# Designing a minibinder for Streptococcus FlgN

Target, the Streptococcus FlgN protein: MLIINEELLAIDQAIDSLVLHFLRLPEVENYRLKRQKLENTRELQELLLEFQELKESYDKAKEYESFRPDVRDLKRQVLRMKRQIDLNEVVIGYRQAEFDLQIILASLGEEVAQAISNQIFIDTRLPLAPHKPHHKKGDTNIKEKMSHD

Starting binder: DNKAFLFFLFLFFKIFFKIFEDLIRDDDDDDDDERRFRRFSKRSRRFEEAKEAVLRIIEEEAEDAESPDEFSKAFDEVQSIMFRAVFGDDFDD

In silico complex, binder last:
């Protein structure tokens, strides 16, 4: 529905209010704290930079891996460093907070879709029952998203 | 009503964009470390590219969308683009 200037302003103000309340959620605050800890952990930032450089070197040479032992050694170094990063407690905490934030963002999207689509199912709910014949090109789409989000 | 779906996509895009713009802005605490600045610039760049990709999808749906399934797929694509831009590949692939 196309909405003109006064209604668009009211909707924009409601969006701003929603955004402000969303940004106060514990998951958002925890994400900010974990991100800040990640950014401020100097030895981890140095490790991430070293990993990036090593990975770039391997990526440039990886097509020669099958017959160059030094490229195979480089791959092993990349994998060891990646494991070191993945097991770092600050990284684990950050990834958990990021996942938790993604979940509430997906839930927000679903709630907005529900508020609009009570006549039409367009997200993680059951496919809409056809109330008119489909064109032939779309006759198998009904069951694609039966699972939870 | 096809315009309801288009309005929904646009509404979702505006909400998501405002949330992530605020989150990205909080990264610029007065530290002028070049390492942090470089990562911030990459994240900001990906976010701007995602906004353009989302707007193209909205324009395509305004012209072409004829079924609820097409809108559902467009919504999933928009959400995937925005999530990848913000959460994908911050420090490893």
């Amino acid at each position: 529905m196309l909405i003109i200037n006064e209604e668009l302003l009211a909707i924009d103000q409601a969006i701003d209010s929603l955004v402000l309340h969303f940004l106060r959620l514990p998951e958002v605050e925890n994400y900010r704290l974990k991100r800040q800890k990640l950014e401020n952990t100097r030895e981890l930032q140095e490790l991430l930079l070293e990993f990036q450089e090593l990975k770039e070197s391997y990526d440039k040479a990886k097509e020669y891996e099958s017959f160059r032992p030094d490229v195979r050694d480089l791959k092993r170094q990349v994998l060891r460093m990646k494991r070191q990063i993945d097991l770092n407690e600050v990284v684990i905490g950050y990834r958990q907070a990021e996942f938790d934030l993604q979940i509430i963002l997906a839930s927000l999207g679903e709630e907005v879709a529900q508020a609009i689509s009570n006549q039409i199912f367009i997200d993680t709910r059951l496919p809409l029952a056809p109330h008119k014949p489909h064109h032939k090109k779309g006759d198998t789409n009904i069951k694609e998203k039966m699972s939870h989000d | 009503d096809n315009k309801a779906f288009l309005f929904f996509l646009f509404l979702f895009f505006k909400i998501f964009f405002k949330i992530f713009e605020d989150l990205i802005r909080d990264d610029d605490d007065d530290d002028d470390d070049e390492r942090r600045f470089r990562r911030f610039s990459k994240r900001s760049r990906r976010f701007e590219e995602a906004k353009e990709a989302v707007l193209r999808i909205i324009e395509e749906e305004a012209e072409d969308a004829e079924s609820p399934d097409e809108f559902s797929k467009a919504f999933d694509e928009v959400q995937s683009i925005m999530f990848r831009a913000v959460f994908g590949d911050d420090f490893d692939d």

All structures and binding effects here are computed estimates that experiments would need to confirm.

## Helix 1 and the surrounding contacts

The first round pairs D1E, where the binder grazes target I120, with F87P, where a tail-loop phenylalanine rests against target E98, L101, Q102 and L105. Is predicted binding better afterward, or not? Not. It is far worse, and the model finds no reliable placement. Proline probably cannot replace the ring's broad contact. The starting binder remains the working design, which takes on changes only when they improve the prediction.

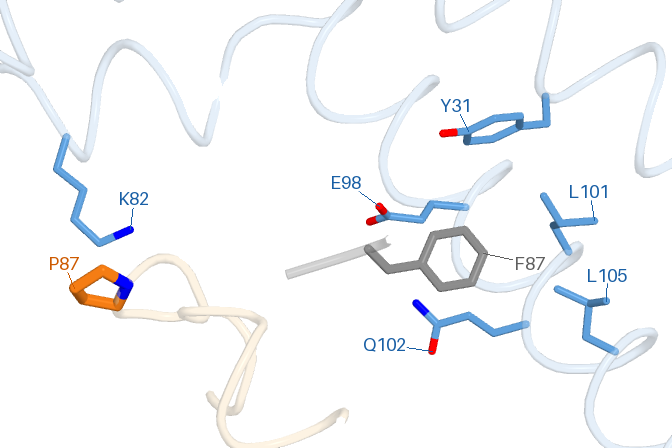
F87P near target E98, L101, Q102 and L105, with the old side chain gray, the new one orange and target residues blue. Here and below, any dashes link polar atoms that lie close in one sampled model; the text counts only contacts that most of the models share.

A4K alters a helix 1 residue with no steady contact, and I19V shortens one lying against target V19, F22 and L105. Is this variant expected to retain less affinity than the working design? Yes, less, and its placement is uncertain. Valine may underfill that hydrophobic patch.

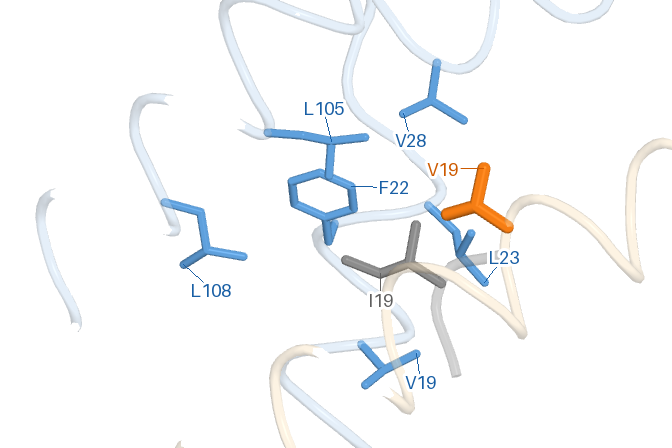
I19V beside target V19, F22 and L105.

In helix 3, E70W changes a residue with no lasting contact, while F83L replaces a ring touching target Q102, L105 and A106. Up, down or flat: where does predicted binding go? Down, with no dependable pose. Either the smaller leucine or the added tryptophan could be responsible.

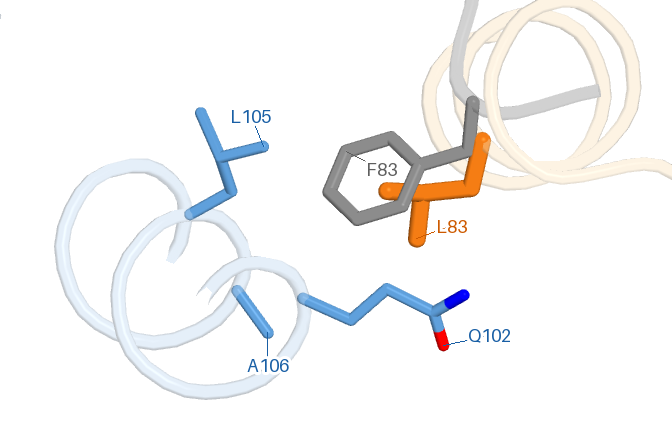
F83L beside target Q102, L105 and A106.

In helix 1, K3L changes a residue without a steady partner, and F5L one that leans on target I120. Do they strengthen or weaken the modelled complex? Neither. Binder L5 still meets I120 and L3 stays free, suggesting that this edge does not require an aromatic ring. Neither change is kept.

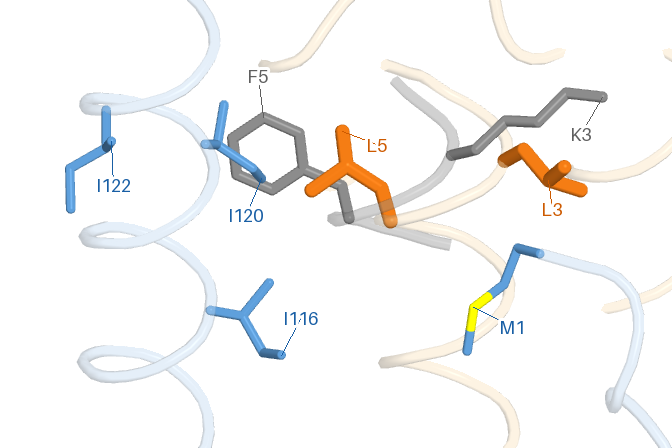
F5L and K3L, with target I116, I120 and I122.

F20R replaces a helix 1 ring touching target L105, and R35S shortens a helix 2 arginine lying against target L49. Is computed binding better, or not? Not. It is much worse, with no trustworthy pose. A charge beside hydrophobic L105 is a plausible cause, though serine also gives up arginine's reach.

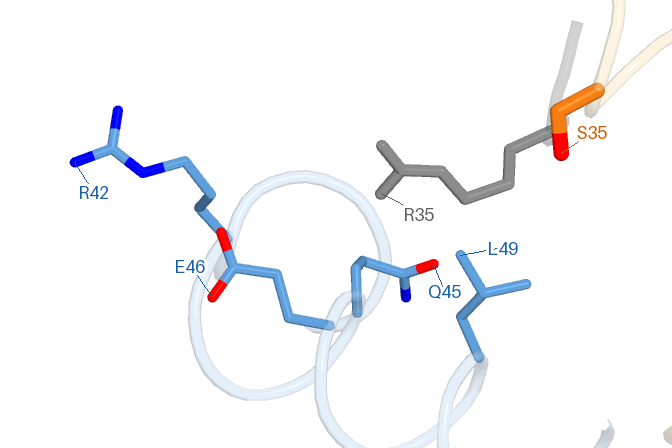
R35S near target Q45, E46 and L49.

The next round combines F16W, L23Y and E70Q. Binder F16 touches target L105, and E70 has no steady partner. Binder L23, ending helix 1, meets target L23 and R32 and forms a backbone hydrogen bond to target R35. Does the variant retain less predicted affinity? Yes, far less, and it has no convincing placement. The larger side chains may crowd closely fitted sites.

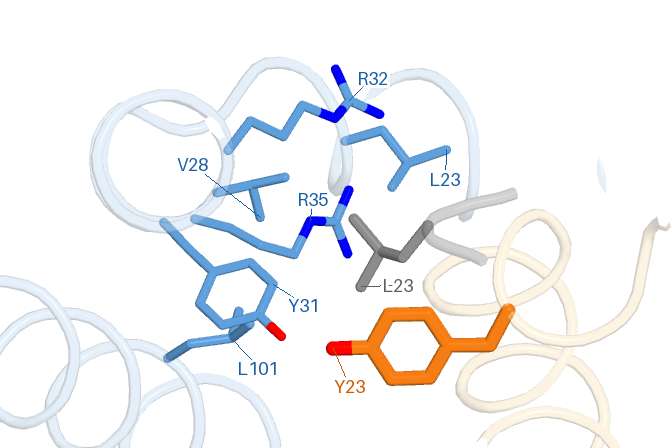
L23Y among target L23, Y31, R32 and R35.

F5W, I19V and F87M alter the binder's contacts with target I120, the V19/F22 patch and the E98–L105 stretch, respectively. Is predicted binding up, down or flat? Sharply down, with the pose unresolved. Valine and methionine may both cover less hydrophobic surface, but the three effects cannot be separated.

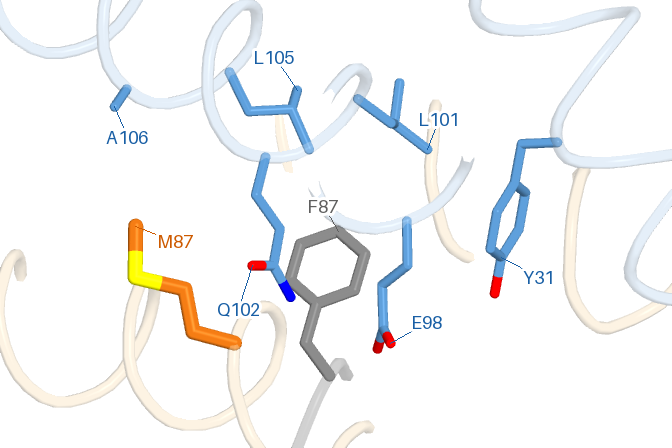
F87M near target Y31, E98, L101 and L105.

F5W, beside target I120, now comes with K14Y. Binder K14 forms a salt bridge with target D12 and touches target I15. Does the pair strengthen or weaken the predicted complex? It weakens it, leaving no reliable pose. Tyrosine cannot supply the positive charge, and tryptophan may be too bulky.

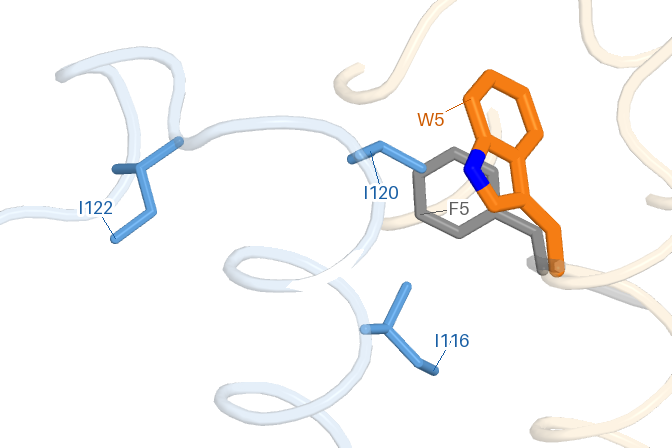
F5W beside target I116, I120 and I122.

## Helix 3 and the tail

D76T changes a helix 3 aspartate with no steady contact, and D93Q changes the last residue, which grazes target K55. Is predicted binding better, or not? Better, yes, and this becomes the working design.

The pose shifts. Binder T76 nestles against target D123 and hydrogen-bonds to its backbone, while Q93 has no steady partner. Binder P68, S72 and F75 gain contacts with target Q119, F121 and I122, although binder D27 loses its salt bridge to target R35. Removing a negative charge near D123 plausibly lets helix 3 settle against this target loop.

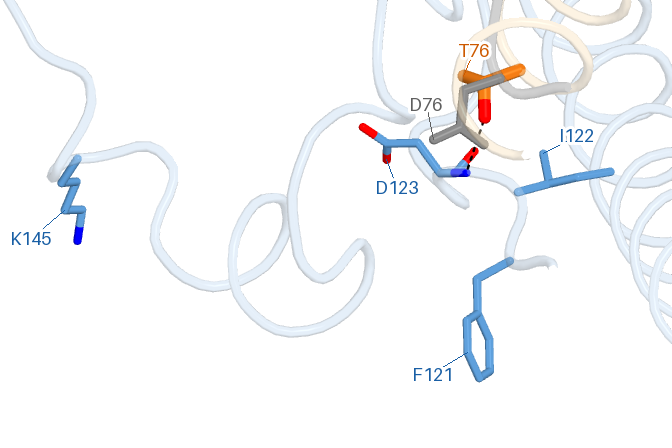
D76T beside target F121, I122 and D123.

Q79Y replaces a helix 3 glutamine that brushes target A106, G109 and I122. F91W enlarges a tail residue resting on target L48, Y94 and R95. Is the variant expected to retain less affinity? No, it holds more, and both changes carry forward.

Binder Y79 reaches target T124 and P127, while W91 sits among target L48, I85, V91 and Y94. The larger rings probably fill available space, though their separate contributions are unknown.

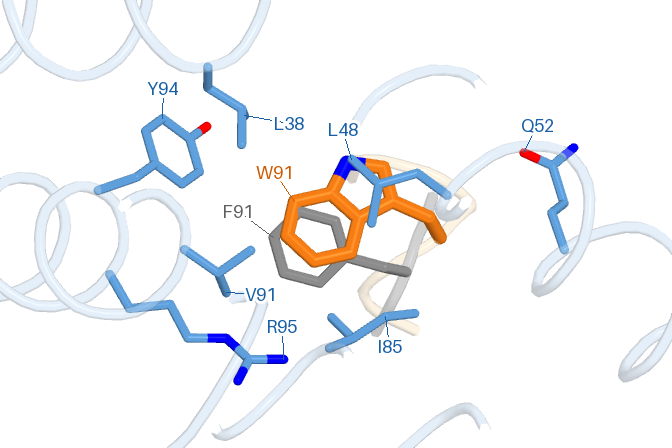
F91W among target L48, I85, V91 and Y94.

## The tail loop and the end of helix 1

R43M removes a helix 2 charge that pairs with target E39 but lies near positive target R35. F87V shrinks the ring now touching target Y31, E98, L101, Q102 and L105. Is computed binding up, down or flat? Down. Binder M43 only grazes R35, and V87 keeps just E98. Both the lost salt bridge and the lost packing could matter.

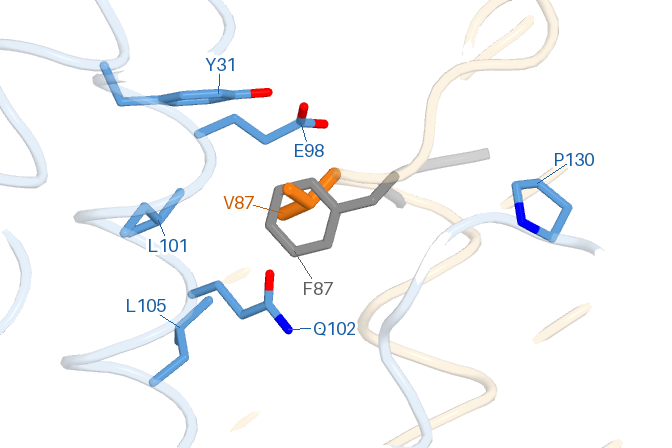
F87V near target Y31, E98, L101 and L105.

F87L, at that same site, comes with D89L. Binder D89 hydrogen-bonds to target Y94 and sits near negative target E98. Do these changes strengthen or weaken the modelled complex? They weaken it. Binder L87 keeps Y31, E98 and L101 but misses Q102 and L105, and L89 trades the hydrogen bond for packing. Hydrophobicity alone seems insufficient here.

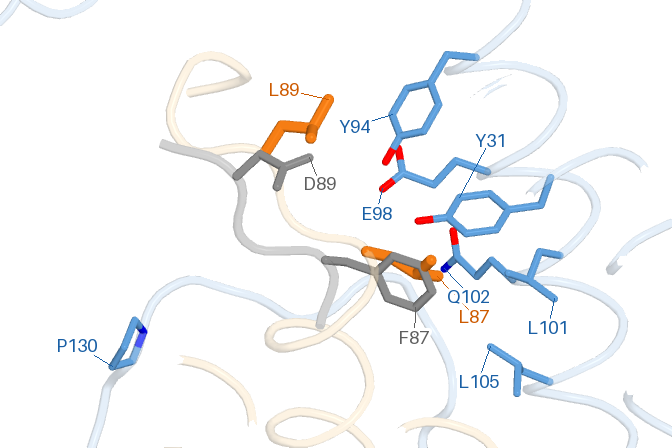
F87L and D89L near target Y31, Y94, E98 and L101.

L23N replaces the binder leucine touching target L23 and L101, and R36Q changes a helix 2 arginine skimming target E39 and N40. Is predicted binding better, or not? Not. It is worse. The pose shifts, binder N23 moves against target Y31 and R35, and Q36 has no steady contact. A polar amide probably suits those two leucines poorly.

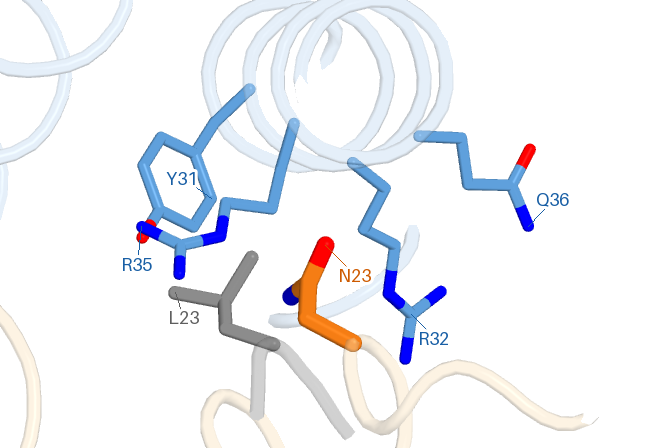
L23N near target Y31, R32 and R35.

F87N replaces the ring spanning target Y31 and E98–L105. D92S removes a tail charge that pairs with target R95 but lies near target E98. Does the variant retain less computed affinity? Yes, less. Binder N87 hydrogen-bonds to Y31 and touches E98, while S92 hardly reaches R95. The new bond apparently cannot repay the lost packing and salt bridge.

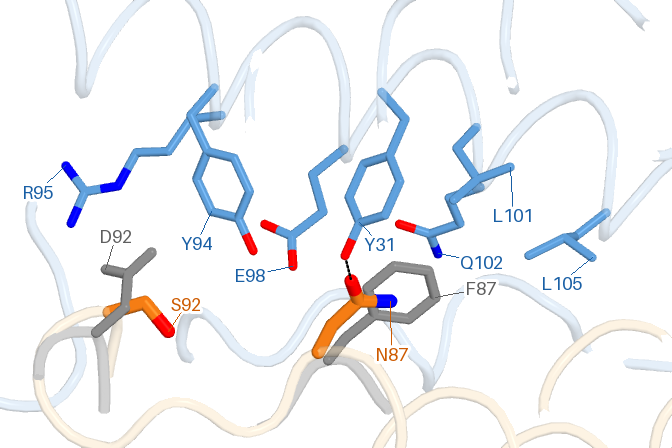
F87N and D92S near target Y31, R95 and E98.

I19W enlarges the binder residue against target V19 and F22, and F87H puts a smaller, polar ring by target L101 and L105. Is predicted binding up, down or flat? Far down, with no credible pose. Tryptophan may overfill its site, and histidine may be too polar for the leucines.

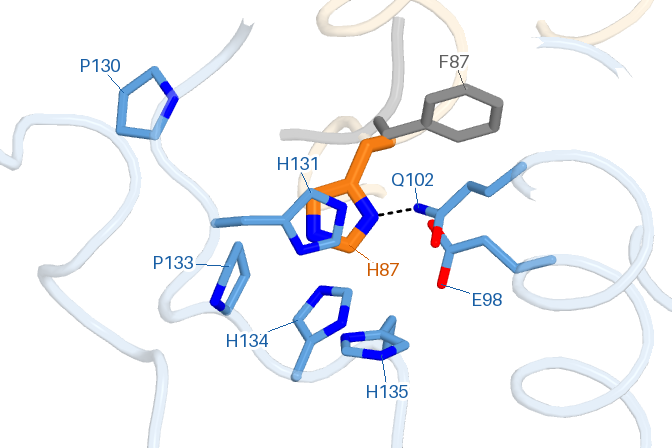
F87H with target E98, Q102 and P130.

L23I reshapes the binder side chain touching target L23 and L101. It comes with two helix 3 changes: F71V, against target I120, and M82L, which has no steady partner. Do they strengthen or weaken the predicted complex? They strengthen it, and all three join the working design.

Binder I23 fits against target Y31 and L101 and adds a backbone hydrogen bond to target R32 alongside the one to R35. Binder V71 still touches I120, and L82 stays free. Isoleucine's branching may seat the helix end better, though it is not tested alone.

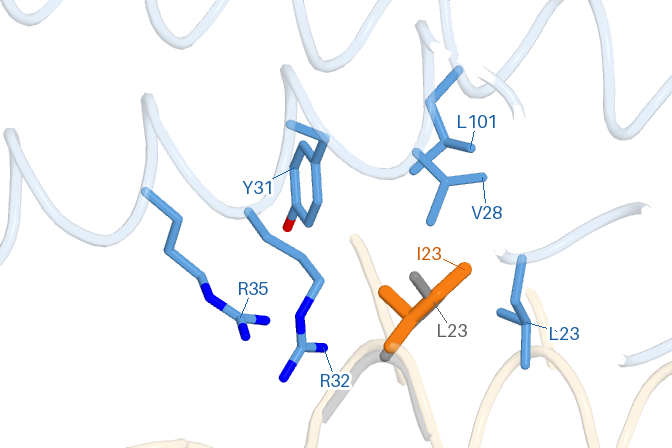
L23I among target Y31, R32, R35 and L101.

## Aromatic contacts along the helices and tail

This round combines F75M, F83M and D90P. Binder F75 touches target I116, I120 and I122, F83 touches target Q102 and P127, and D90 grazes target Q52. Is predicted binding better, or not? Not better; it is about the same, so the working design stands. Binder M75 keeps I120 and I122, M83 meets Q102 and L105, and P90 makes only glancing contact. Flexible methionine seems a workable substitute for these rings.

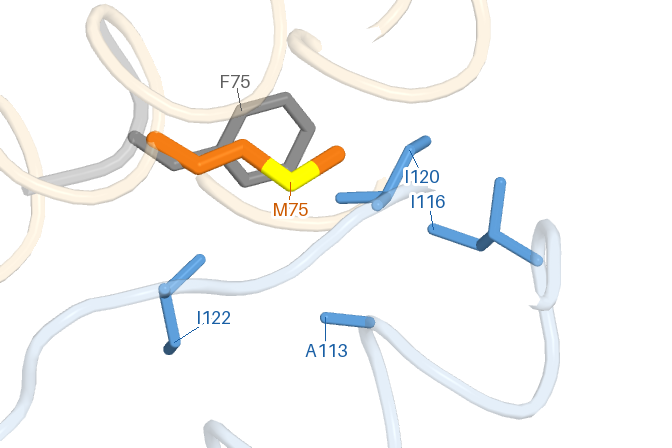
F75M beside target I116, I120 and I122.

F20L alters the binder's contact with target L105, Y79F its contact with target T124, and F87Q its contact with target Y31 and E98–L105. Is the variant expected to retain less affinity? Yes, far less. Binder L20 keeps L105 and F79 broadens its contacts, but Q87 merely brushes the target, and backbone hydrogen bonds to target R32 disappear. Losing the ring at position 87 is the likeliest cause.

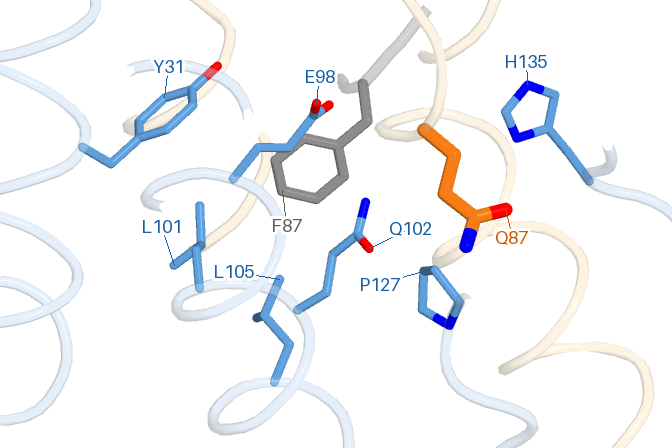
F87Q near target Y31, E98, L101 and Q102.

## What FlgN wants from a binder

The best design carries L23I, F71V, D76T, Q79Y, M82L, F91W and D93Q. It has a confidently modelled interface and is predicted to bind far better than the start.

Final binder: DNKAFLFFLFLFFKIFFKIFEDIIRDDDDDDDDERRFRRFSKRSRRFEEAKEAVLRIIEEEAEDAESPDEVSKAFTEVYSILFRAVFGDDWDQ

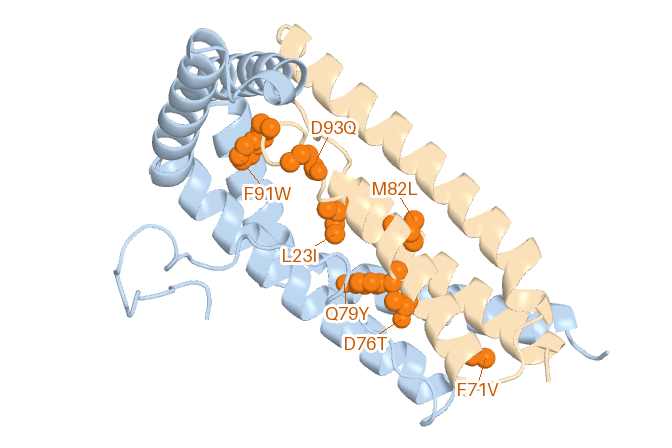
The whole final complex, with the target pale blue, the binder pale orange and side chains that differ from the start as orange spheres.

The predictions favor a closely fitted hydrophobic face on helix 1: binder F16 and F20 against target L105, I19 against target V19 and F22, and I23 against target Y31 and L101. In the tail, they favor F87 across target Y31 and E98–L105, and a large aromatic, W91, between target L48 and Y94. Every variant replacing F87 fares worse, although each also carries other changes.

On helix 3, they favor small, neutral T76 at the backbone of target D123 and aromatic Y79 by target T124. Binder positions 5, 71, 75 and 83 appear to accept some other hydrophobic side chains. Salt bridges from binder K14, R43 and D92 to target D12, E39 and R95, respectively, look worth preserving.

The predictions argue against charged or polar replacements at binder positions 20, 23 and 87, against resizing I19, and against bulkier rings at 5, 16 and 23. Because changes always come in groups, these preferences remain inferences.